We start with an antibody Fv sitting on a FeoA domain protein from Planctomycetota. Its heavy chain covers a mostly nonpolar patch near the target's N-terminus, while its light chain reaches over a loop and the helix that follows. Every structure and every effect on binding I describe is computed, with nothing measured. Residues are numbered sequentially along each chain.

Here is the target: MSHELMPLHCLPPGHAGHVSQIMGSSDHVHRLEELGLRQGVMVEMVQSGTPCIIRLHGGKLCFRENEALSVLVTLGELV

And here is the starting design: VH: QVQLVQSGAEVKKPGASVKVSCKAFGYTFTNGLIHWVRQAPGQGLEWVGWILPEYGITNYAQKFQGRVTMTRDTSISTAYMELSRLRSDDTAVYYCARQTGKGIYFDIWGQGTMVTVSS VL: DIQMTQSPSSVSASVGDRVTIACRASESVGDKLNWYQQRPGKAPQLLIYAASSLYSGVPSRFSGSGSGTDFTLTINSLQPEDFATYYCQQHRYLPFTFGGGTKLEIK

Structure prediction before any mutation:
């Protein structure tokens, strides 16, 4: 399996990845984790760009570019 | 073998700038992050920031914001850290270190670059 | 920023001794804690990641434990090559922060 690390913002639409790390201050990390972005969680890119829209367990989250750049994901195989 | 090789020691006057290079060998430079960590003489380690070489995206510790610039040249697998408006308390060894997608840890470190700031 | 406090700041011990080094975070970092060894004049080297996972090639006499705010590095059966300074490092929040270090001197 690939373990390539990339910003969430760069995940192509229709692709999924697993959250590896949120790279931010304590307040920023806590806010995103409360929305469900935690290490190991699978996310799907719905719309890249500004704003960035992702799918998480049937819900959608909308991010500004700098917020999405702070979330690093790894591409996993979703067979 | 995987290694990071840094540029040589620098001596600077207060107010000057320094640019340290970090060349990667034995792995794909664009996979993962390069972190910069410094160590003042006889002191502990201090994180300066990171760059994601594929995208040129950076994040700096707040105390260095406005004075540090991290860049890279992917064609020669080299990362750079430039620190401006130097002062005597910037005297330190500056390390580059690798993080990959395998985990959030620094598994390979450069040898360090001594930067001395003196009047 | 997350403050990382190491204790003791230095310790002298004999070959064969068991040495324990403590690291305390100012708020919970979960298991997002690494341990590094730094020999004099050298770059740090990774020993332990994720609080308790031994990095590849590191001798089994090293072990890490703890979670949240309190962490411990233990060296069982101290060897002469273990003369070094040891640093803990949290990576849950930016900026990444290191403990002040523990210098291990071997008699």
């Amino acid at each position: 399996m690939s373990h390539e690390l990339m910003p969430l913002h760069c995940l192509p639409p229709g692709h999924a990845g697993h959250v590896s790390q949120i790279m931010g201050s304590s307040d920023h990390v806590h806010r995103l984790e409360e929305l469900g972005l935690r290490q190991g969680v699978m996310v799907e890119m719905v719309q890249s760009g500004t704003p960035c829209i992702i799918r998480l367990h049937g819900g959608k989250l909308c991010f500004r570019e700098n917020e999405a750049l702070s979330v690093l994901v790894t591409l996993g195989e979703l067979v | 073998q995987v290694q990071l090789v840094q540029s040589g020691a620098e001596v600077k006057k207060p107010g000057a700038s320094v640019k340290v290079s970090c060349k990667a060998f034995g792995y794909t430079f664009t996979n993962g992050l390069i972190h910069w960590v410094r160590q003042a003489p006889g002191q502990g380690l201090e994180w300066v920031g990171w760059i994601l070489p594929e995208y040129g995206i950076t994040n700096y510790a707040q105390k260095f914001q406005g004075r540090v610039t991290m860049t890279r040249d992917t064609s020669i697998s080299t990362a750079y850290m430039e620190l401006s408006r130097l002062r005597s308390d910037d005297t330190a060894v500056y390390y580059c270190a690798r993080q990959t997608g395998k985990g959030i840890y620094f598994d390979i470190w450069g040898q360090g670059t001594m930067v001395t700031v003196s009047s | 920023d997350i403050q990382m406090t190491q204790s003791p700041s230095s310790v002298s011990a004999s070959v064969g001794d068991r040495v324990t080094i403590a690291c305390r975070a100012s708020e919970s970092v979960g298991d997002k804690l690494n341990w590094y060894q730094q020999r004099p004049g050298k770059a740090p080297q990774l020993l332990i990641y994720a609080a308790s996972s031994l990095y590849s090639g590191v001798p089994s006499r090293f072990s890490g434990s703890g979670s949240g705010t309190d962490f411990t590095l233990t060296i069982n059966s101290l060897q002469p090559e273990d003369f070094a300074t040891y640093y803990c490092q949290q990576h849950r929040y930016l900026p990444f922060t290191f403990g002040g270090g523990t210098k291990l001197e071997i008699k």

Heavy-chain L33, L52, Y55 and I57 lie against the patch formed by target L5, M6, P7, C10, L69 and L72. Heavy-chain W50 and light-chain L94 and F96 gather around target M23. Light-chain Y93 rests on the helix, where light-chain E27 hydrogen-bonds to target S26 and light-chain R92 forms a salt bridge with target E33. This design is our current lead.

If we put heavy-chain Y55->D into this binder, the prediction is an essentially unchanged partner. The tyrosine, in CDR-H2, lies against target M6, P7 and C10, whereas aspartate hydrogen-bonds to target H9. The binder shifts, giving up contacts with target P7 and S26 and picking up others with L5, L69 and L72. The gains seem to offset the losses, and we keep tyrosine.

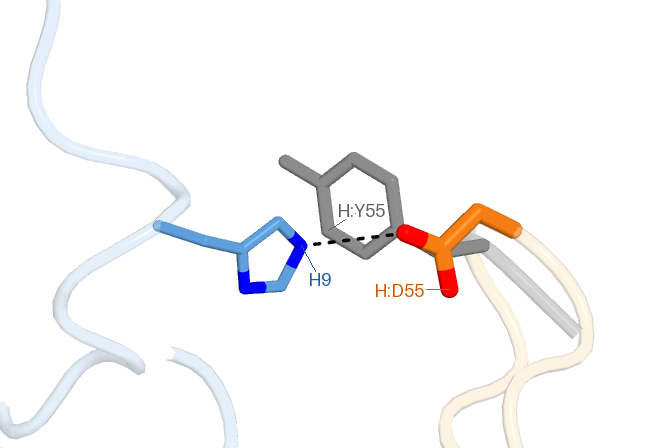
Heavy-chain Y55->D beside target H9, with the old binder laid onto the new pose, the old side chain gray, the new one orange and the target blue. Dashes in these pictures mark polar contacts in a single prediction; the description keeps to bonds found in a majority of the models.

Relative to the current lead, light-chain Y93->L makes the predicted interaction weaker. This CDR-L3 tyrosine covers target S26, V29 and H30 and hydrogen-bonds to H30. Leucine has neither the broad ring nor the hydroxyl, which may be the reason, although the variant cannot be placed reliably on the target. Tyrosine stays.

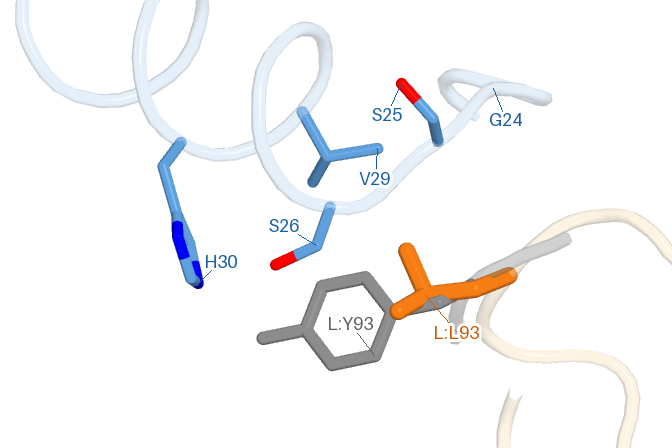
Light-chain Y93->L, with target S26, V29 and H30.

Here's the takeaway for light-chain F96->L: modelled binding holds steady. The phenylalanine in CDR-L3 touches target M23, and the smaller leucine makes no lasting contact. That touch appears dispensable, perhaps because other binder residues also surround the methionine. With nothing gained, we leave the current lead alone.

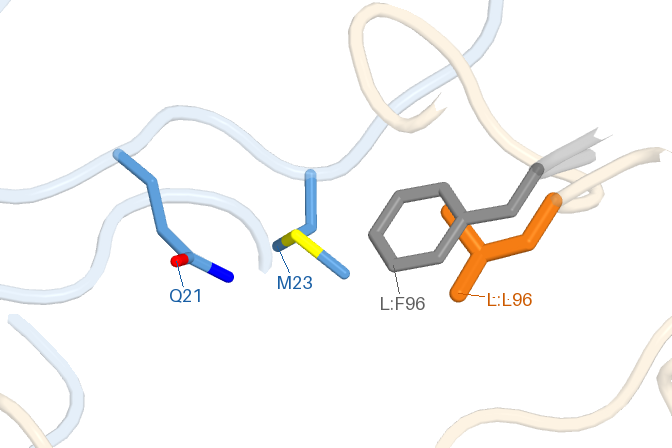
Light-chain F96->L near target Q21 and M23.

I'd flag light-chain G30->S as probably indistinguishable from the current lead in predicted binding. Neither residue at this CDR-L1 position engages the target consistently, so the added hydroxyl has no evident partner there. Elsewhere, heavy-chain L52 picks up target L5, to no clear benefit. We keep glycine.

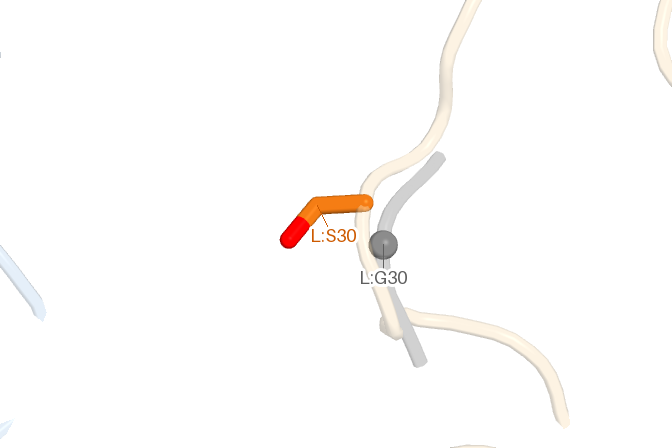
Light-chain G30->S, with no target residue close enough to draw.

Carrying heavy-chain Q99->L, the binder is expected to bind much like the current lead. This CDR-H3 glutamine only grazes target L5 and Q21, and leucine settles against neither. Heavy-chain I57 also leaves target P7, and light-chain E27 loses its bond to target S26. In this setting the glutamine seems to contribute little, and it stays by default.

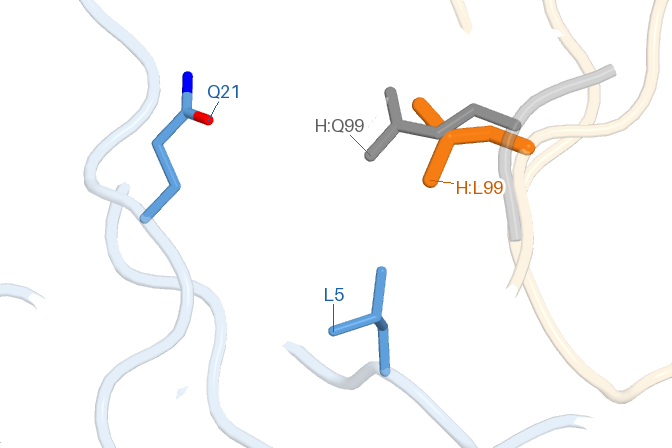
Heavy-chain Q99->L beside target L5 and Q21.

Next is the light-chain Y93->I variant, and the computed verdict is an impaired binder. No trustworthy pose emerges, so we cannot say what replaces the tyrosine's contacts with target S26, V29 and H30. Taken with leucine, isoleucine suggests that being hydrophobic is not enough for this helix. We pass it over.

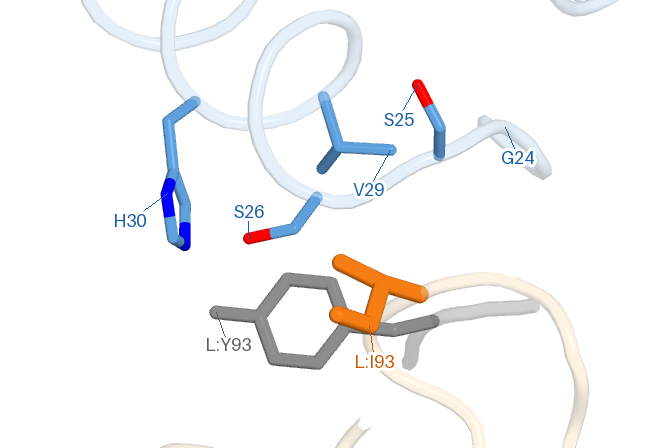
Light-chain Y93->I, with target S26, V29 and H30.

If light-chain E27->Y is built in, the target is predicted to find the binder a looser partner. The CDR-L1 glutamate accepts a hydrogen bond from target S26, at the start of the helix, where negative charge is often welcome. A bulky neutral ring may suit that spot poorly, but its placement is too uncertain to tell. Earlier variants lose this bond without penalty, so the bond alone is unlikely to explain the result. Glutamate remains.

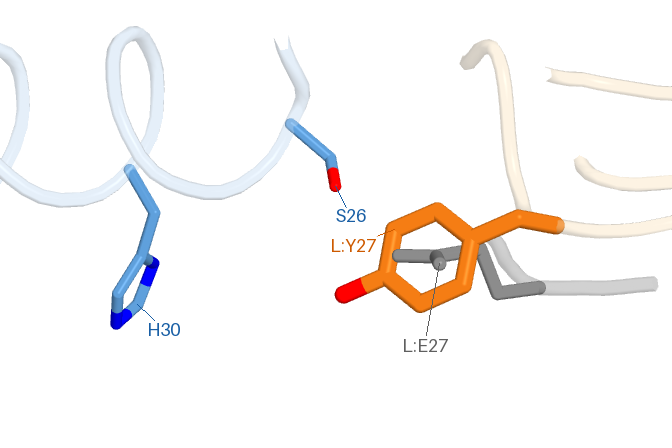
Light-chain E27->Y near target S26 and H30.

Compared with the current lead, light-chain L94->T makes the modelled interaction stronger. Leucine, in CDR-L3, nestles against target M23 and G24 and shares a backbone hydrogen bond with G24. Threonine keeps all that and adds hydrogen bonds to the backbone of target G24 and S25. An exposed loop backbone needs polar partners, and a hydroxyl on a short side chain plausibly supplies one. This variant becomes the current lead.

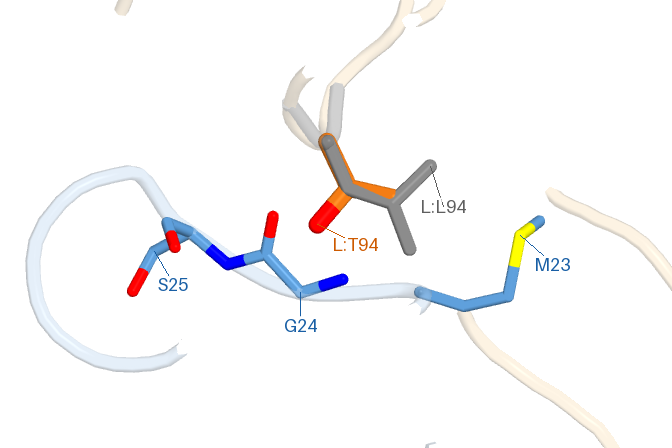
Light-chain L94->T against target M23, G24 and S25.

The takeaway for heavy-chain N31->R is that predicted binding stays about level. You might expect an arginine in CDR-H1 to pair with nearby target E4, but it merely brushes that residue, as the asparagine does. Opposite charges can be neighbours without forming a salt bridge. We keep asparagine.

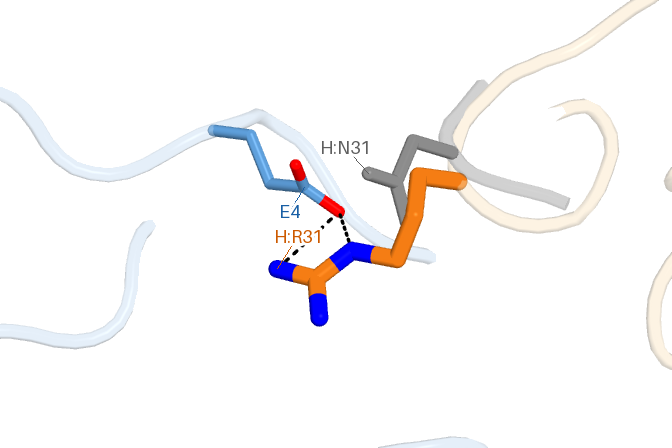
Heavy-chain N31->R beside target E4, with the old binder laid onto the new pose.

I'd mark heavy-chain L52->Y as probably tighter than the current lead, going by the prediction. Both residues sit against target P7, while the neighbouring heavy-chain Y55 now lets go of target M6 and P7. Aromatic rings often stack well on proline, which could help in this setting, though the contacts alone don't explain the gain. We carry the tyrosine forward alongside light-chain T94.

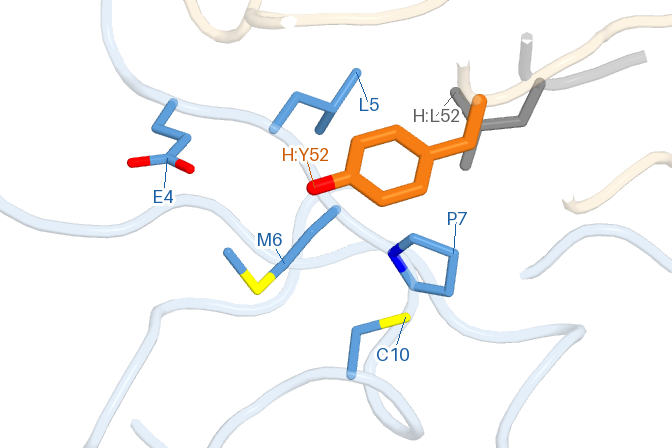
Heavy-chain L52->Y, with target M6, P7 and C10.

With light-chain T94->L, the binder is predicted to bind far worse than the current lead. Leucine still fits against target M23 and G24, and the bond between the backbones survives. What disappears is the side-chain hydrogen bond to the backbone of target G24. Both directions of this swap point to the hydroxyl, so threonine stays.

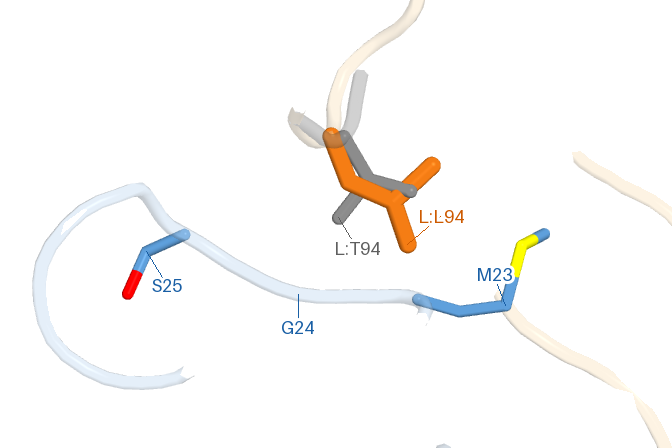
Light-chain T94->L against target M23, G24 and S25.

For the heavy-chain Y52->V variant, the modelled verdict is a severely impaired binder. Tyrosine rests on target P7, whereas valine scarcely reaches it. Valine is nonpolar too, but it is short and branches close to the backbone, so the likely problem is reach. We hold on to tyrosine.

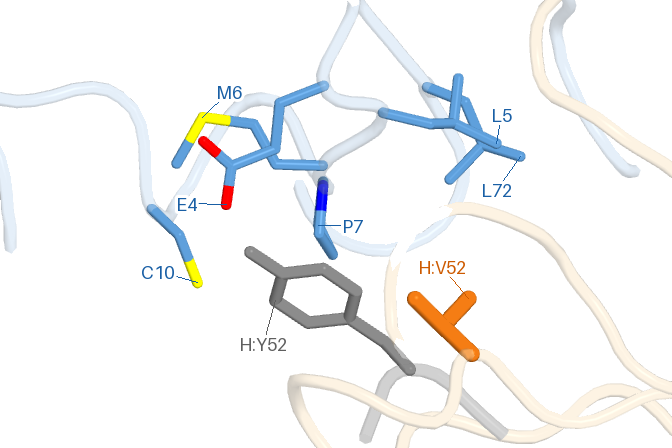
Heavy-chain Y52->V, with target L5, M6, P7 and C10.

If we introduce light-chain H91->Q, the target is expected to gain a tighter partner. In the current lead, this CDR-L3 histidine has no stable target contact. With glutamine, the backbone hydrogen bond to target Q21 seen in the starting design returns. Heavy-chain G32 also gains a backbone bond with target L5, and heavy-chain K102 meets target H3, while light-chain Y93 loses its packing against target H30. The benefit may therefore come from a subtle reseating of both chains. This is our new current lead.

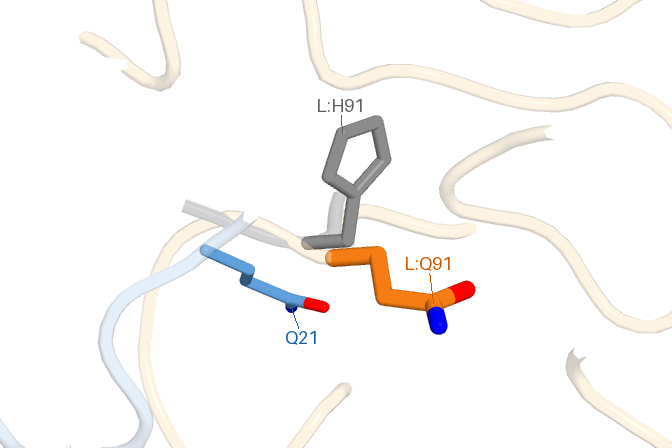
Light-chain H91->Q beside target Q21.

Against that lead, heavy-chain I57->E makes the computed interaction weaker. Isoleucine, in CDR-H2, leans on target L69. Glutamate keeps that contact and adds a hydrogen bond to target H9, but the backbone bond between heavy-chain G32 and target L5 goes. That loss, or the cost of placing a charge against leucine, may outweigh the new bond. Isoleucine stays.

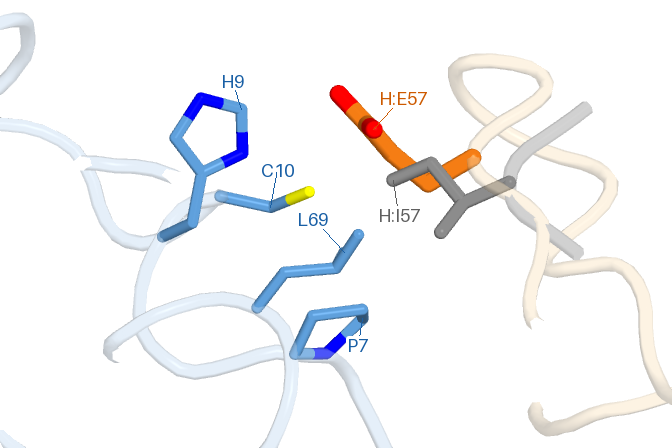
Heavy-chain I57->E near target H9 and L69.

Here's what to take from heavy-chain Y52->L: predicted binding is about the same. In the current lead, tyrosine spans target M6, P7 and C10, while leucine holds only P7. The neighbours rearrange, with heavy-chain Y55 taking up target M6, heavy-chain L33 reaching target L72, and heavy-chain N31 replacing G32 in the backbone bond to target L5, although some packing on target L5 and L69 is lost. Tyrosine's earlier advantage thus seems to depend on the background, which now includes light-chain Q91. The current lead stands.

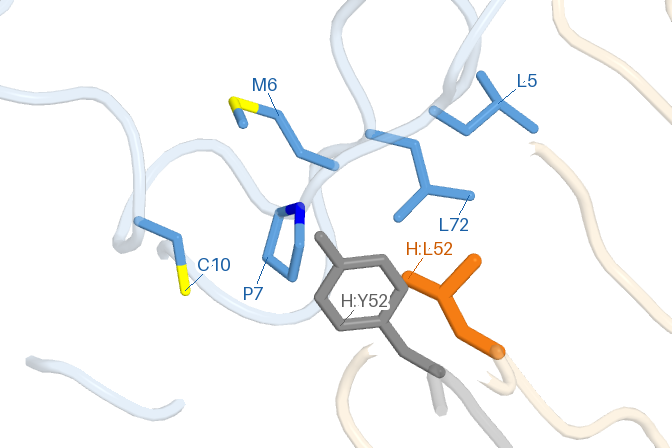
Heavy-chain Y52->L, with target M6, P7, C10 and L72.

I'd flag heavy-chain Q99->L, made now in the current lead, as far looser in the prediction. Here the glutamine presses against target L5 and hydrogen-bonds to target Q21. Leucine cannot make that bond and only skims L5. The backbone bonds from heavy-chain G32 and G101 to the target also go, as does the contact of heavy-chain I104 with target Q21, and new contacts elsewhere apparently fail to compensate. The same change is neutral in the starting design, probably because the glutamine is hardly engaged there. We keep it as glutamine.

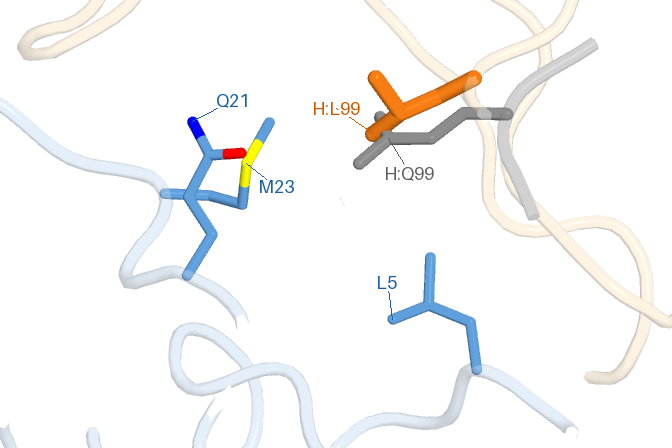
Heavy-chain Q99->L among target L5, Q21 and M23.

Carrying light-chain Y93->R, the binder is modelled to bind far worse than the current lead. Tyrosine lies across target S25, S26 and V29 and hydrogen-bonds to H30. Arginine touches and hydrogen-bonds to target S26 alone, and light-chain T94 loses its packing against target G24. Like leucine and isoleucine, it seems unable to replace a flat ring with a polar tip. Tyrosine stays.

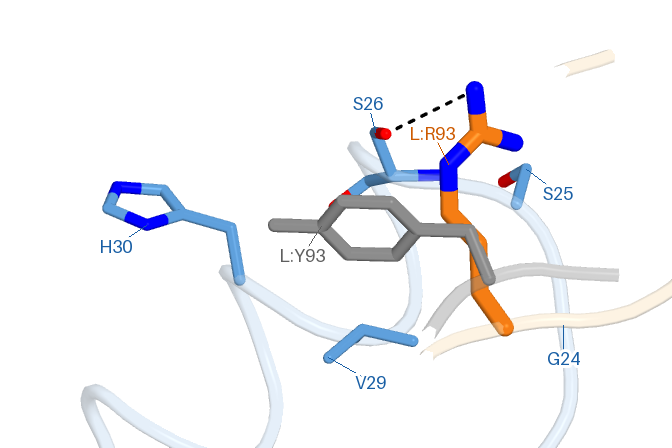
Light-chain Y93->R, with target G24, S25, S26, V29 and H30.

The best design of the series is therefore heavy-chain L52->Y with light-chain H91->Q/L94->T. It is predicted to bind far better than the starting design, and its interface is modelled with confidence.

Here is its sequence: VH: QVQLVQSGAEVKKPGASVKVSCKAFGYTFTNGLIHWVRQAPGQGLEWVGWIYPEYGITNYAQKFQGRVTMTRDTSISTAYMELSRLRSDDTAVYYCARQTGKGIYFDIWGQGTMVTVSS VL: DIQMTQSPSSVSASVGDRVTIACRASESVGDKLNWYQQRPGKAPQLLIYAASSLYSGVPSRFSGSGSGTDFTLTINSLQPEDFATYYCQQQRYTPFTFGGGTKLEIK

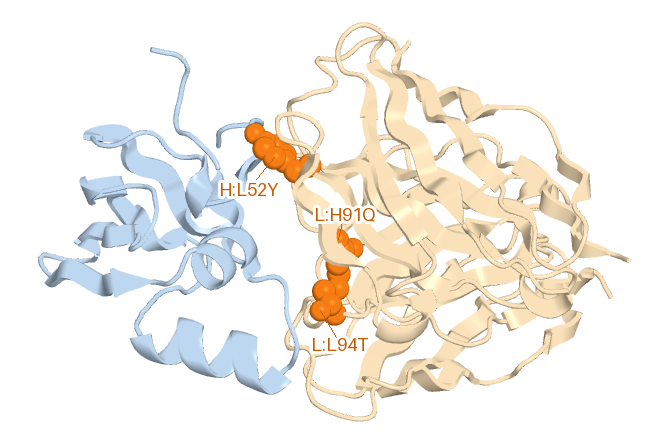
The whole final complex, with the target pale blue, the binder pale orange and the side chains that differ from the start as orange spheres.

So what does this target want from a binder? Along its loop and helix, the predictions favor light-chain T94, whose small hydroxyl-bearing side chain meets the backbone of target G24, and light-chain Y93, whose ring covers target S26 and V29 while bonding to H30. They prefer glutamate to tyrosine at light-chain 27. Around target Q21, they favor glutamine at light-chain 91 and, once the other changes are in place, at heavy-chain 99. On the nonpolar patch, they favor isoleucine at heavy-chain 57 and enough reach at heavy-chain 52 to cover target P7, meaning tyrosine, or leucine in the final background.

The changes to avoid, by these predictions, are leucine, isoleucine or arginine at light-chain 93, valine at heavy-chain 52, glutamate at heavy-chain 57, and leucine in place of an engaged polar side chain at light-chain 94 or heavy-chain 99. And since a change tolerated in one design can be costly in another, check it again whenever the interface around it moves.